The target is a CHY-type domain-containing protein, possibly one domain of it: MARLIGDYEVYGVNVGPETRCAHYKSERDVIALRLGCCEDFFSCHRCHESVTDHESQPWPRERFREPAVLCGVCTTALSVSAYLDAEHTCPACGAEFNPGCRTHYDRYFEGYIE

The starting binder is a nanobody, numbered sequentially rather than by an antibody scheme: QVQLVESGGGLVQAGGSLRLSCTASGYISIFNAMAWYRQAPGKERELVAAIYRNGKKRYADSVKGRFTISRDNTKNTVSLQMDSLKPEDTAVYYCNAIDYSVETNKVYKFWGQGTQVTVSS

The predicted pose of the binder on its target:
């Protein structure tokens, strides 16, 4: 249930080499997210639900400067702040991210309000 | 003061080949990503190929199987081998490089001035 991607283990269902999973398979579905409950990277919130036995907790707001978003293209772990500032593009490599992930930010990032 | 200098553009008949080269001067570390973009008149600039620090490569669908990106880290050079050229490949080709500091969250993007590629039928 885990795949090593760069230096990071990513958990989920059918995790691909660029963090895609059984739930999200599009060209731009190339991030994994660290959750506050277990501090592991997951391909998506549905992957966490599928492979763990506890409720997810978002990444804590006081830790938004710590690495918590993995770019599956270049394997750089970004802070939440860096990811949110970058407008759906990896700041390290220029790869495009899926803007639709925004609909789930409340599950990933503590206190997120649009 | 990083400068990217492209070379290798020119005029070629359809079916021919060109090799573009881009060398970074004034820089001593390995970029996180280097890439080639192109822009035809009246069109938006589009990604052609990218190569990342981890060695992965990406290509636009329109050039897969015909173009090959490669990188020489000892010379800070990225190259684009362009085979089986078509008139639709006619564009100005731009070299791009990205350096990124995780510690400071600072992005440094560099662009070359571009080199013209013209493919005649």
């Amino acid at each position: 249930m885990a795949r090593l991607i760069g230096d990071y283990e990513v958990y989920g269902v059918n995790v691909g080499p660029e963090t895609r999973c059984a739930h999200y398979k599009s060209e731009r579905d190339v991030i994994a997210l660290r959750l506050g409950c277990c501090e592991d990277f997951f391909s998506c919130h549905r992957c966490h639900e599928s492979v763990t036995d506890h409720e997810s907790q978002p990444w804590p707001r006081e830790r938004f400067r710590e690495p918590a978003v993995l770019c599956g293209v270049c394997t750089t772990a970004l802070s939440v702040s860096a990811y949110l500032d970058a407008e759906h593009t990896c700041p390290a490599c220029g790869a495009e991210f899926n803007p639709g992930c925004r609909t789930h930010y409340d599950r990933y990032f503590e206190g997120y309000i649009e | 003061q990083v400068q990217l200098v492209e070379s290798g553009g020119g005029l070629v008949q359809a079916g021919g080949s060109l090799r573009l080269s881009c060398t970074a001067s004034g820089y001593i570390s390995i970029f996180n990503a280097m890439a080639w973009y192109r822009q035809a008149p009246g069109k938006e600039r589009e990604l052609v190929a990218a190569i990342y620090r981890n060695g992965k490569k990406r290509y636009a669908d329109s050039v897969k199987g015909r173009f090959t990106i490669s990188r020489d880290n000892t010379k800070n050079t990225v190259s684009l081998q362009m085979d089986s050229l078509k008139p639709e490949d006619t564009a100005v080709y731009y070299c791009n490089a990205i350096d990124y500091s995780v510690e400071t969250n600072k992005v440094y993007k560099f662009w070359g001035q571009g080199t013209q590629v013209t493919v005649s039928s």

The site on the target consists largely of loops, including Glu18, Gly72 to Cys74 and Cys90 to Ala95, beside a strand running from Thr76 to Ser79 and a helix bearing Ala82. The nanobody's CDR2 initially faces Glu18 and Val73, its CDR1 rests near Ala92 and Cys93, and its CDR3 reaches from that same loop to the strand and helix. All structures and outcomes here are computer predictions, not measurements. Each candidate makes one replacement in the running best, which begins as the starting design.

Y100P, in the binder's CDR3, is predicted to bind far worse, and the model cannot place it reliably on the target. Tyr100 lies across the target's Thr76, Leu78, Pro91 and Ala92. Proline probably covers too little of that patch, and it also constrains the loop's backbone.

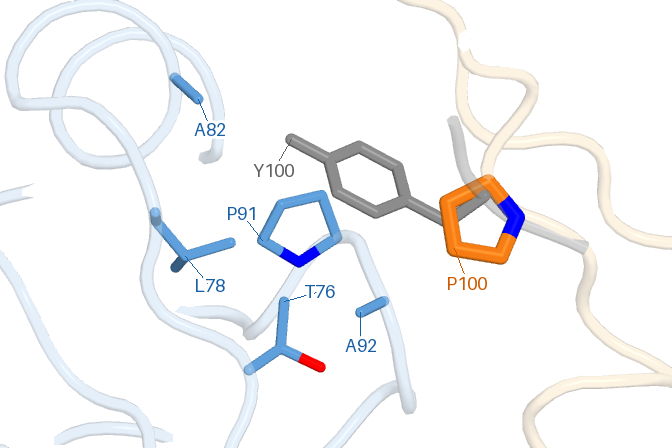
Y100P overlaid on the earlier pose near target Thr76, Leu78, Pro91 and Ala92, with the old side chain gray, the new one orange and target residues blue. Each close-up shows one of several predicted models, with close polar atoms joined by dashes; only those that persist from model to model count as bonds in the text.

With V107L, also in CDR3, computed binding drops sharply and the pose becomes uncertain. Val107 rests against the target's Pro91. Leucine is just as nonpolar but longer, so shape may matter here, though the contacts do not establish why the loss is so large.

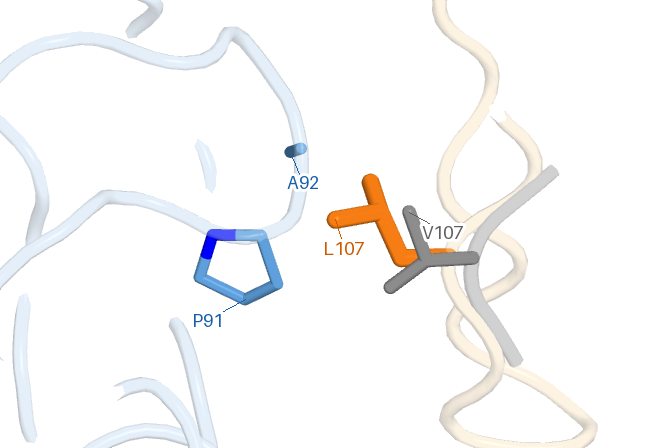
V107L overlaid on the earlier pose near target Pro91 and Ala92.

R58S, in CDR2, is predicted to be strongly deleterious, leaving no dependable pose. Arg58 forms a salt bridge with the target's Glu18 and leans on Val73, while sitting near the like charge of Arg20. Serine removes that repulsion, but presumably at the greater cost of the bridge and the reach.

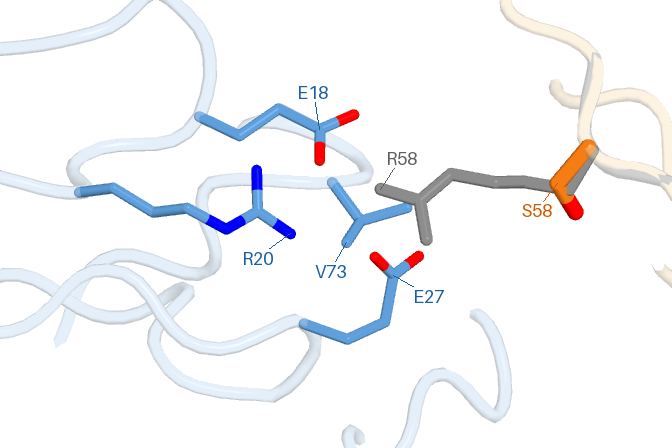
R58S overlaid on the earlier pose near target Glu18, Arg20 and Val73.

The CDR3 replacement I98K is predicted to bind much worse, with no settled position on the target. Ile98 makes a nonpolar contact with the target's Cys93. Lysine may give up that fit without finding a partner for its compact charged tip.

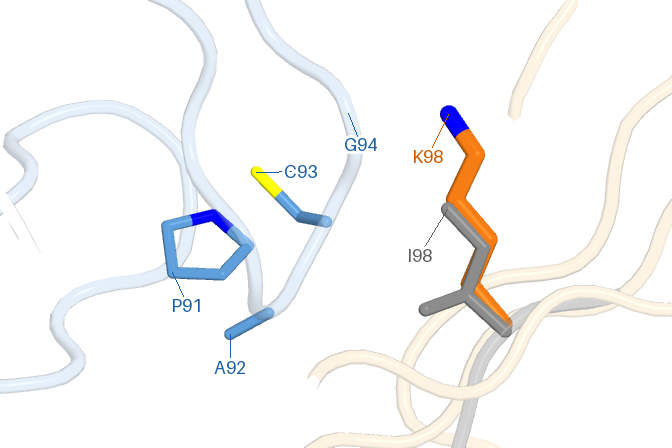
I98K overlaid on the earlier pose near target Pro91 to Gly94.

Computed binding falls steeply with N32A in CDR1, and the complex is no longer modelled with confidence. Asn32 only grazes the target's Ala92, which does not explain such a loss. Its amide might help shape the binder's own loop.

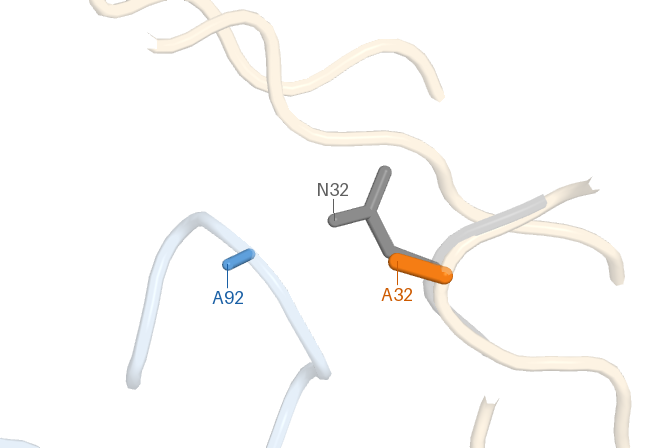
N32A overlaid on the earlier pose near target Ala92.

R58E is predicted to bind far worse and yields no reliable pose. In principle, glutamate could pair with the target's Arg20. It also puts a negative charge where Arg58 bridges to Glu18, which plausibly outweighs any such attraction.

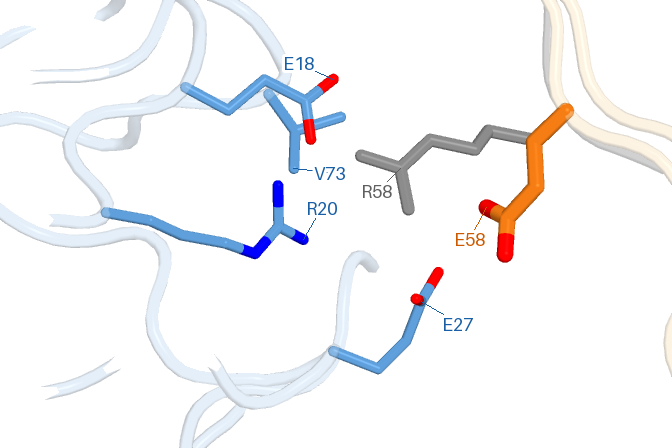
R58E overlaid on the earlier pose near target Glu18, Arg20 and Val73.

V102D, in CDR3, sends computed binding sharply down and leaves the docking uncertain. Val102 merely brushes the target's Thr76 and Ala77. A carboxylate there might be costly to strip of water, but such faint contacts offer no firm explanation.

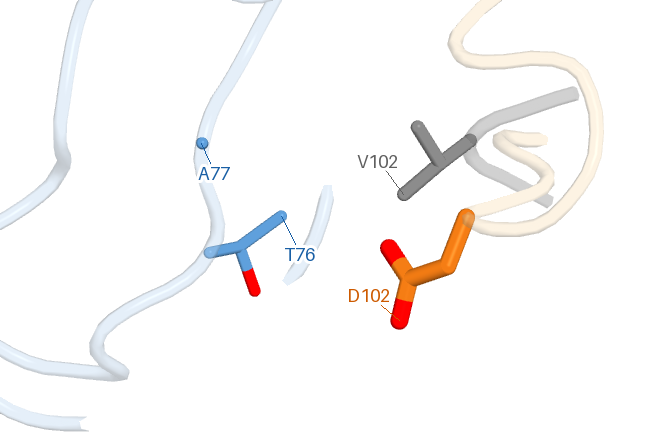
V102D near target Thr76 and Ala77.

For K56E in CDR2, the prediction is strongly deleterious, with no trustworthy pose. Lys56 forms a salt bridge with the target's Glu18 and hydrogen-bonds to the backbone of Gly72 and Val73. Glutamate's side chain cannot donate hydrogen bonds and would probably repel Glu18.

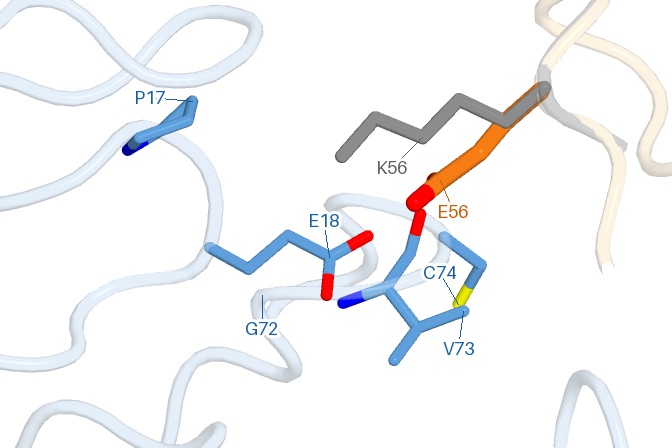
K56E overlaid on the earlier pose near target Glu18, Gly72 and Val73.

R58M is also predicted to bind much worse, and its placement is unresolved. Methionine keeps a long chain that could reach the target's Val73, but cannot pair with Glu18. Together with serine and glutamate, it suggests that arginine's charged, hydrogen-bonding head is what counts here.

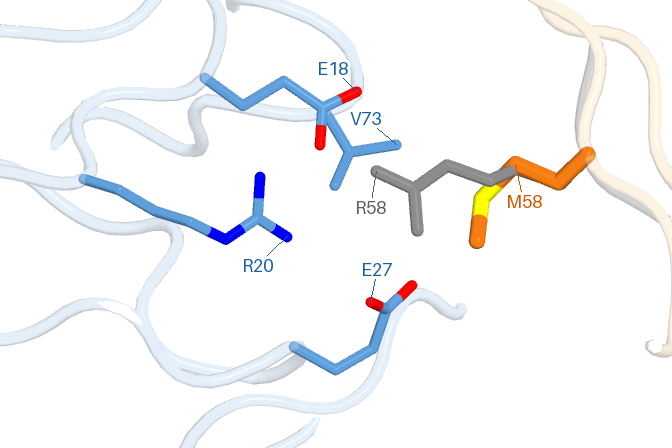
R58M overlaid on the earlier pose near target Glu18, Arg20 and Val73.

With Y100I, computed binding goes far down and the model settles on no pose. Isoleucine suits the nonpolar character of the target's Leu78 and Pro91, but likely cannot span the patch as a flat ring does. So many lost poses also hint that the starting interface is marginal, so these results may overstate each residue's importance.

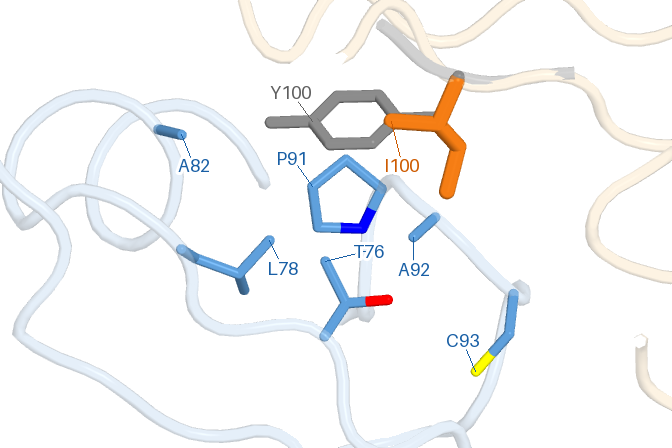
Y100I overlaid on the earlier pose near target Thr76, Leu78, Pro91 and Ala92.

I98R is predicted to bind far better and becomes the running best. Where Ile98 touches only the target's Cys93, Arg98 lies along Ala92, Cys93 and Gly94. The binder's Asn32 now meets Ala92 and hydrogen-bonds to its backbone, and Tyr100 bonds to the backbone of Ser79. Tyr100 loses the target's Pro91, and the binder's Asn105 loses Ala82. Given the lysine result, and with no salt bridge formed, the benefit probably comes from arginine's length and flat guanidinium group rather than charge alone.

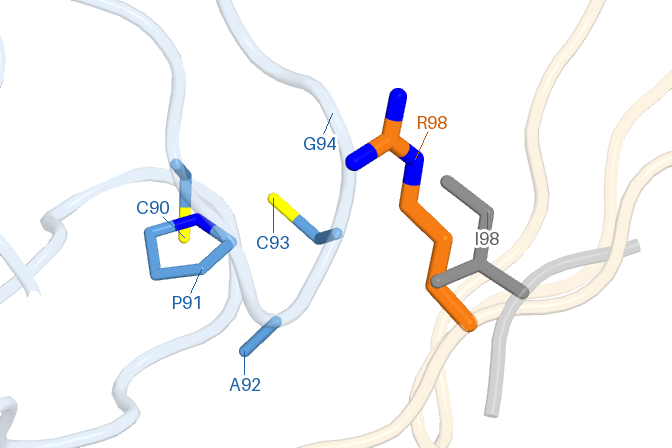
I98R near target Cys90 to Gly94.

Y100F, made with Arg98 in place, is predicted to bind worse. Phenylalanine keeps the contacts with the target's Leu78, Ala82 and Ala92 and adds Pro91, but loses tyrosine's hydrogen bonds to Ser79. The binder's Asn105 also slips away from the target's Arg65. The ring seems sufficient to hold a pose, with the hydroxyl adding a polar anchor.

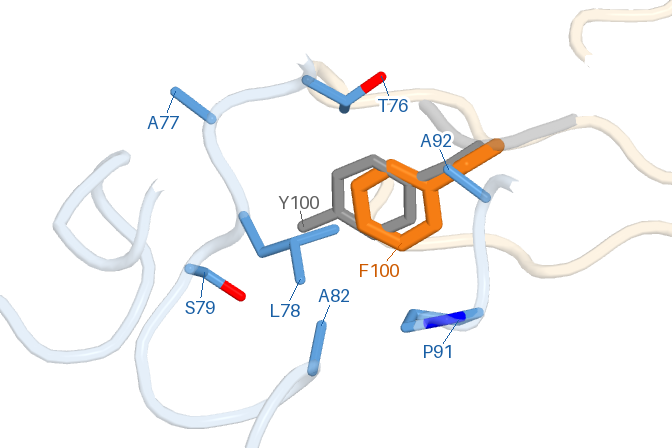
Y100F near target Leu78, Ser79, Ala82, Pro91 and Ala92.

Computed binding goes up with Y52V in CDR2, and this candidate takes over as the running best. Tyr52 touches the target's Val73, Cys74 and Cys93, whereas valine touches only Cys74. Meanwhile the binder's Arg58 leaves Glu18, Val73 and the repulsive Arg20 to hydrogen-bond to the backbone of Cys93 and rest on Ala95. Removing the ring apparently makes room for this shift, so arginine can serve at position 58 without its original salt bridge.

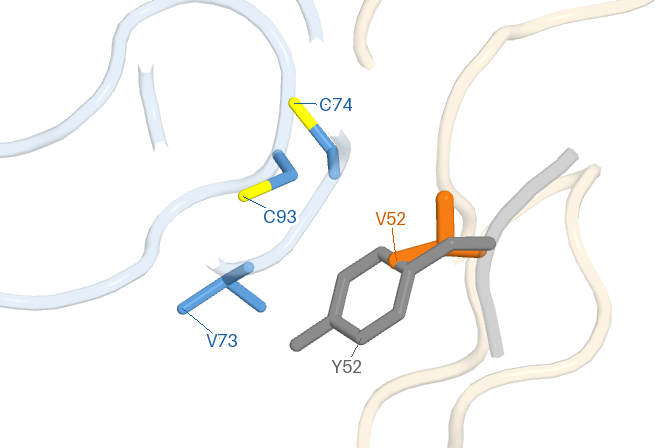
Y52V near target Val73, Cys74 and Cys93.

N105G, in CDR3, is predicted to be beneficial and joins Arg98 and Val52 in the running best. Asn105 hydrogen-bonds to the target's Ser79 and the backbone of Arg65, while glycine makes no lasting contact. Elsewhere, the binder's Asn54 gains a bond to the backbone of Val73, and Arg58 one to that of Gly94. Glycine's flexibility may let the whole nanobody seat more favorably.

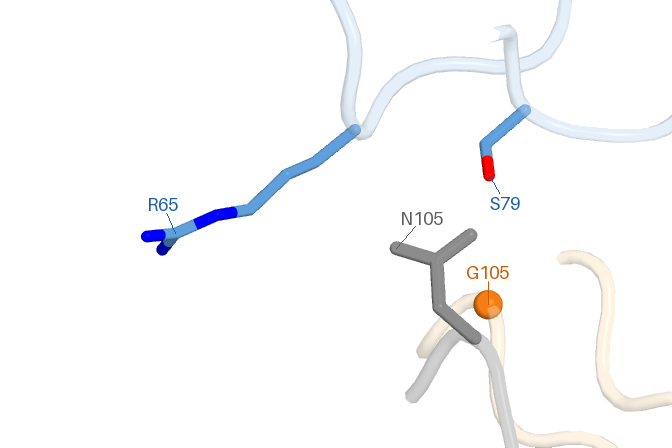
N105G near target Arg65 and Ser79.

Y100R is predicted to bind far worse, and even this improved design loses its defined pose. Tyr100 here covers the target's Thr76, Leu78, Ala82 and Ala92 while hydrogen-bonding to Ser79. Arginine can donate hydrogen bonds, but its flexible, charged chain is probably a poor substitute for a ring on this mostly nonpolar surface.

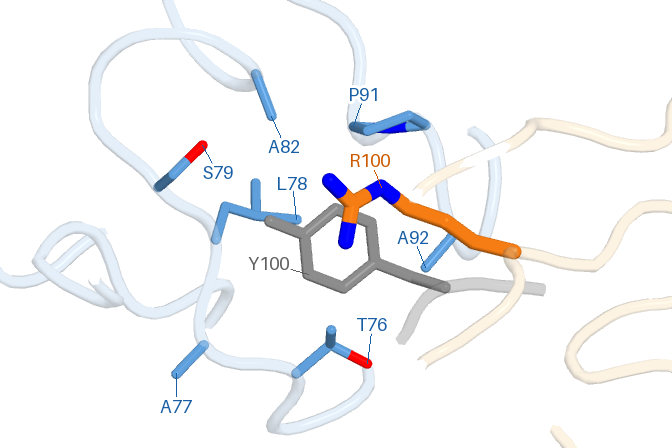
Y100R near target Thr76, Leu78, Ser79, Ala82 and Ala92.

The prediction for V52I is about neutral, so the running best keeps valine. Isoleucine retains the target's Cys74 and adds Cys93, while the binder's Lys56 loses its bond to the backbone of Gly72. These changes may offset each other, and either branched side chain appears to fit.

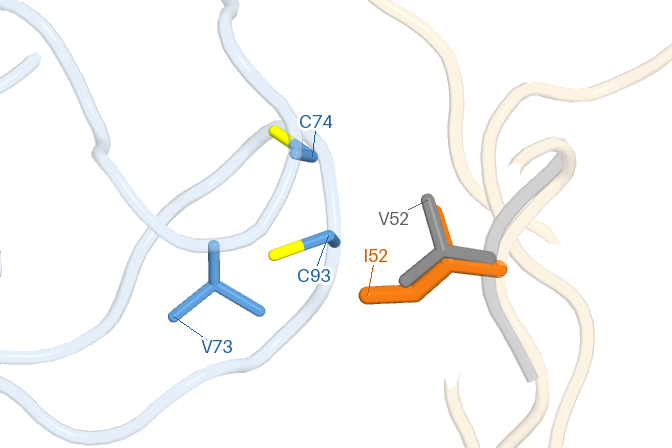
V52I near target Val73, Cys74 and Cys93.

R98I, which restores the original residue, lowers computed binding greatly. Isoleucine touches the target's Ala92 but not Cys93 or Gly94. The binder's Arg58 also loses Ala95 and its Val107 loses Pro91, and new contacts from Asn32 to Ala92 and Val52 to Cys93 evidently do not compensate. Arginine's predicted advantage therefore persists alongside Val52 and Gly105.

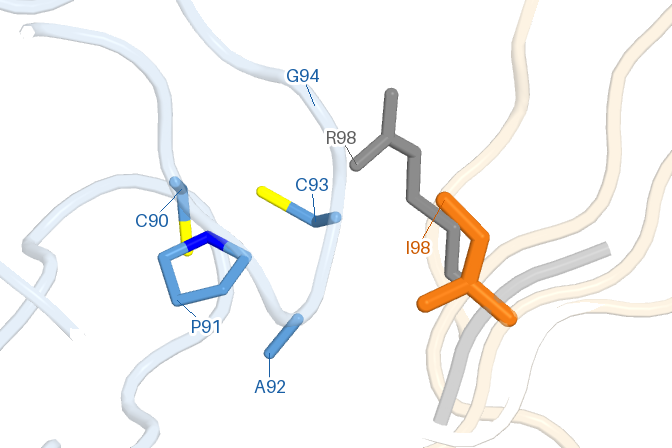
R98I near target Cys90 to Gly94.

V107W is predicted to bind worse. Tryptophan keeps the target's Pro91, reaches Ala86 and hydrogen-bonds to Asp85. The binder's Asn32, Arg98 and Tyr100 also gain contacts along Cys90 to Ala92. In CDR2, however, Asn54, Lys56 and Arg58 lose their backbone bonds to Val73, Gly72 and Gly94, respectively. Extra bulk at position 107 may tilt the binder away from those anchors, a reading that also fits leucine.

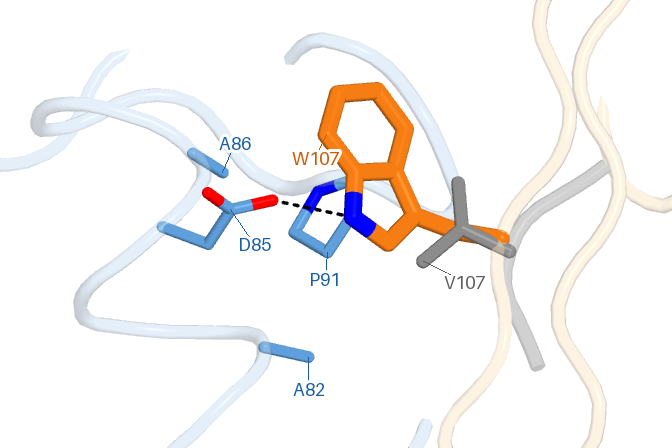
V107W near target Asp85, Ala86 and Pro91.

The best design overall carries Y52V, I98R and N105G, has a confidently modelled interface, and is predicted to bind far better than the start: QVQLVESGGGLVQAGGSLRLSCTASGYISIFNAMAWYRQAPGKERELVAAIVRNGKKRYADSVKGRFTISRDNTKNTVSLQMDSLKPEDTAVYYCNARDYSVETGKVYKFWGQGTQVTVSS

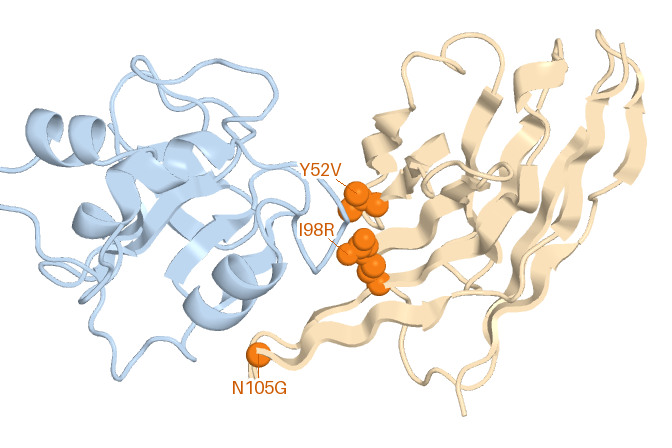
The final complex, with the target pale blue, the binder pale orange and side chains that differ from the start as orange spheres.

The predictions favor a binder that grips the exposed backbone of this target's loops and covers the nonpolar patch beside them. Arginine at binder position 98 lies along the target's Ala92 to Gly94, supported by Asn32 bonding to Ala92 and Ala33 resting on Cys93. Tyrosine at 100 supplies a ring for the patch around Leu78 and a hydroxyl near Ser79. In CDR2, Lys56 pairs with Glu18 and, with Asn54, holds the backbone around Val73, while Arg58 holds that of Cys93 and Gly94.

Around these anchors, the predictions favor small side chains: valine or isoleucine at binder position 52, glycine at 105, valine at 102 against the target's Pro67, and valine at 107 against Pro91. They disfavor acidic residues at 56, 58 and 102, serine or methionine at 58, alanine at 32, lysine or isoleucine at 98, loss of the ring or hydroxyl at 100, and added bulk at 107. Several of these were tested only on the seemingly fragile starting design. Extra contacts at one position appear worthwhile only when the backbone hydrogen bonds elsewhere survive.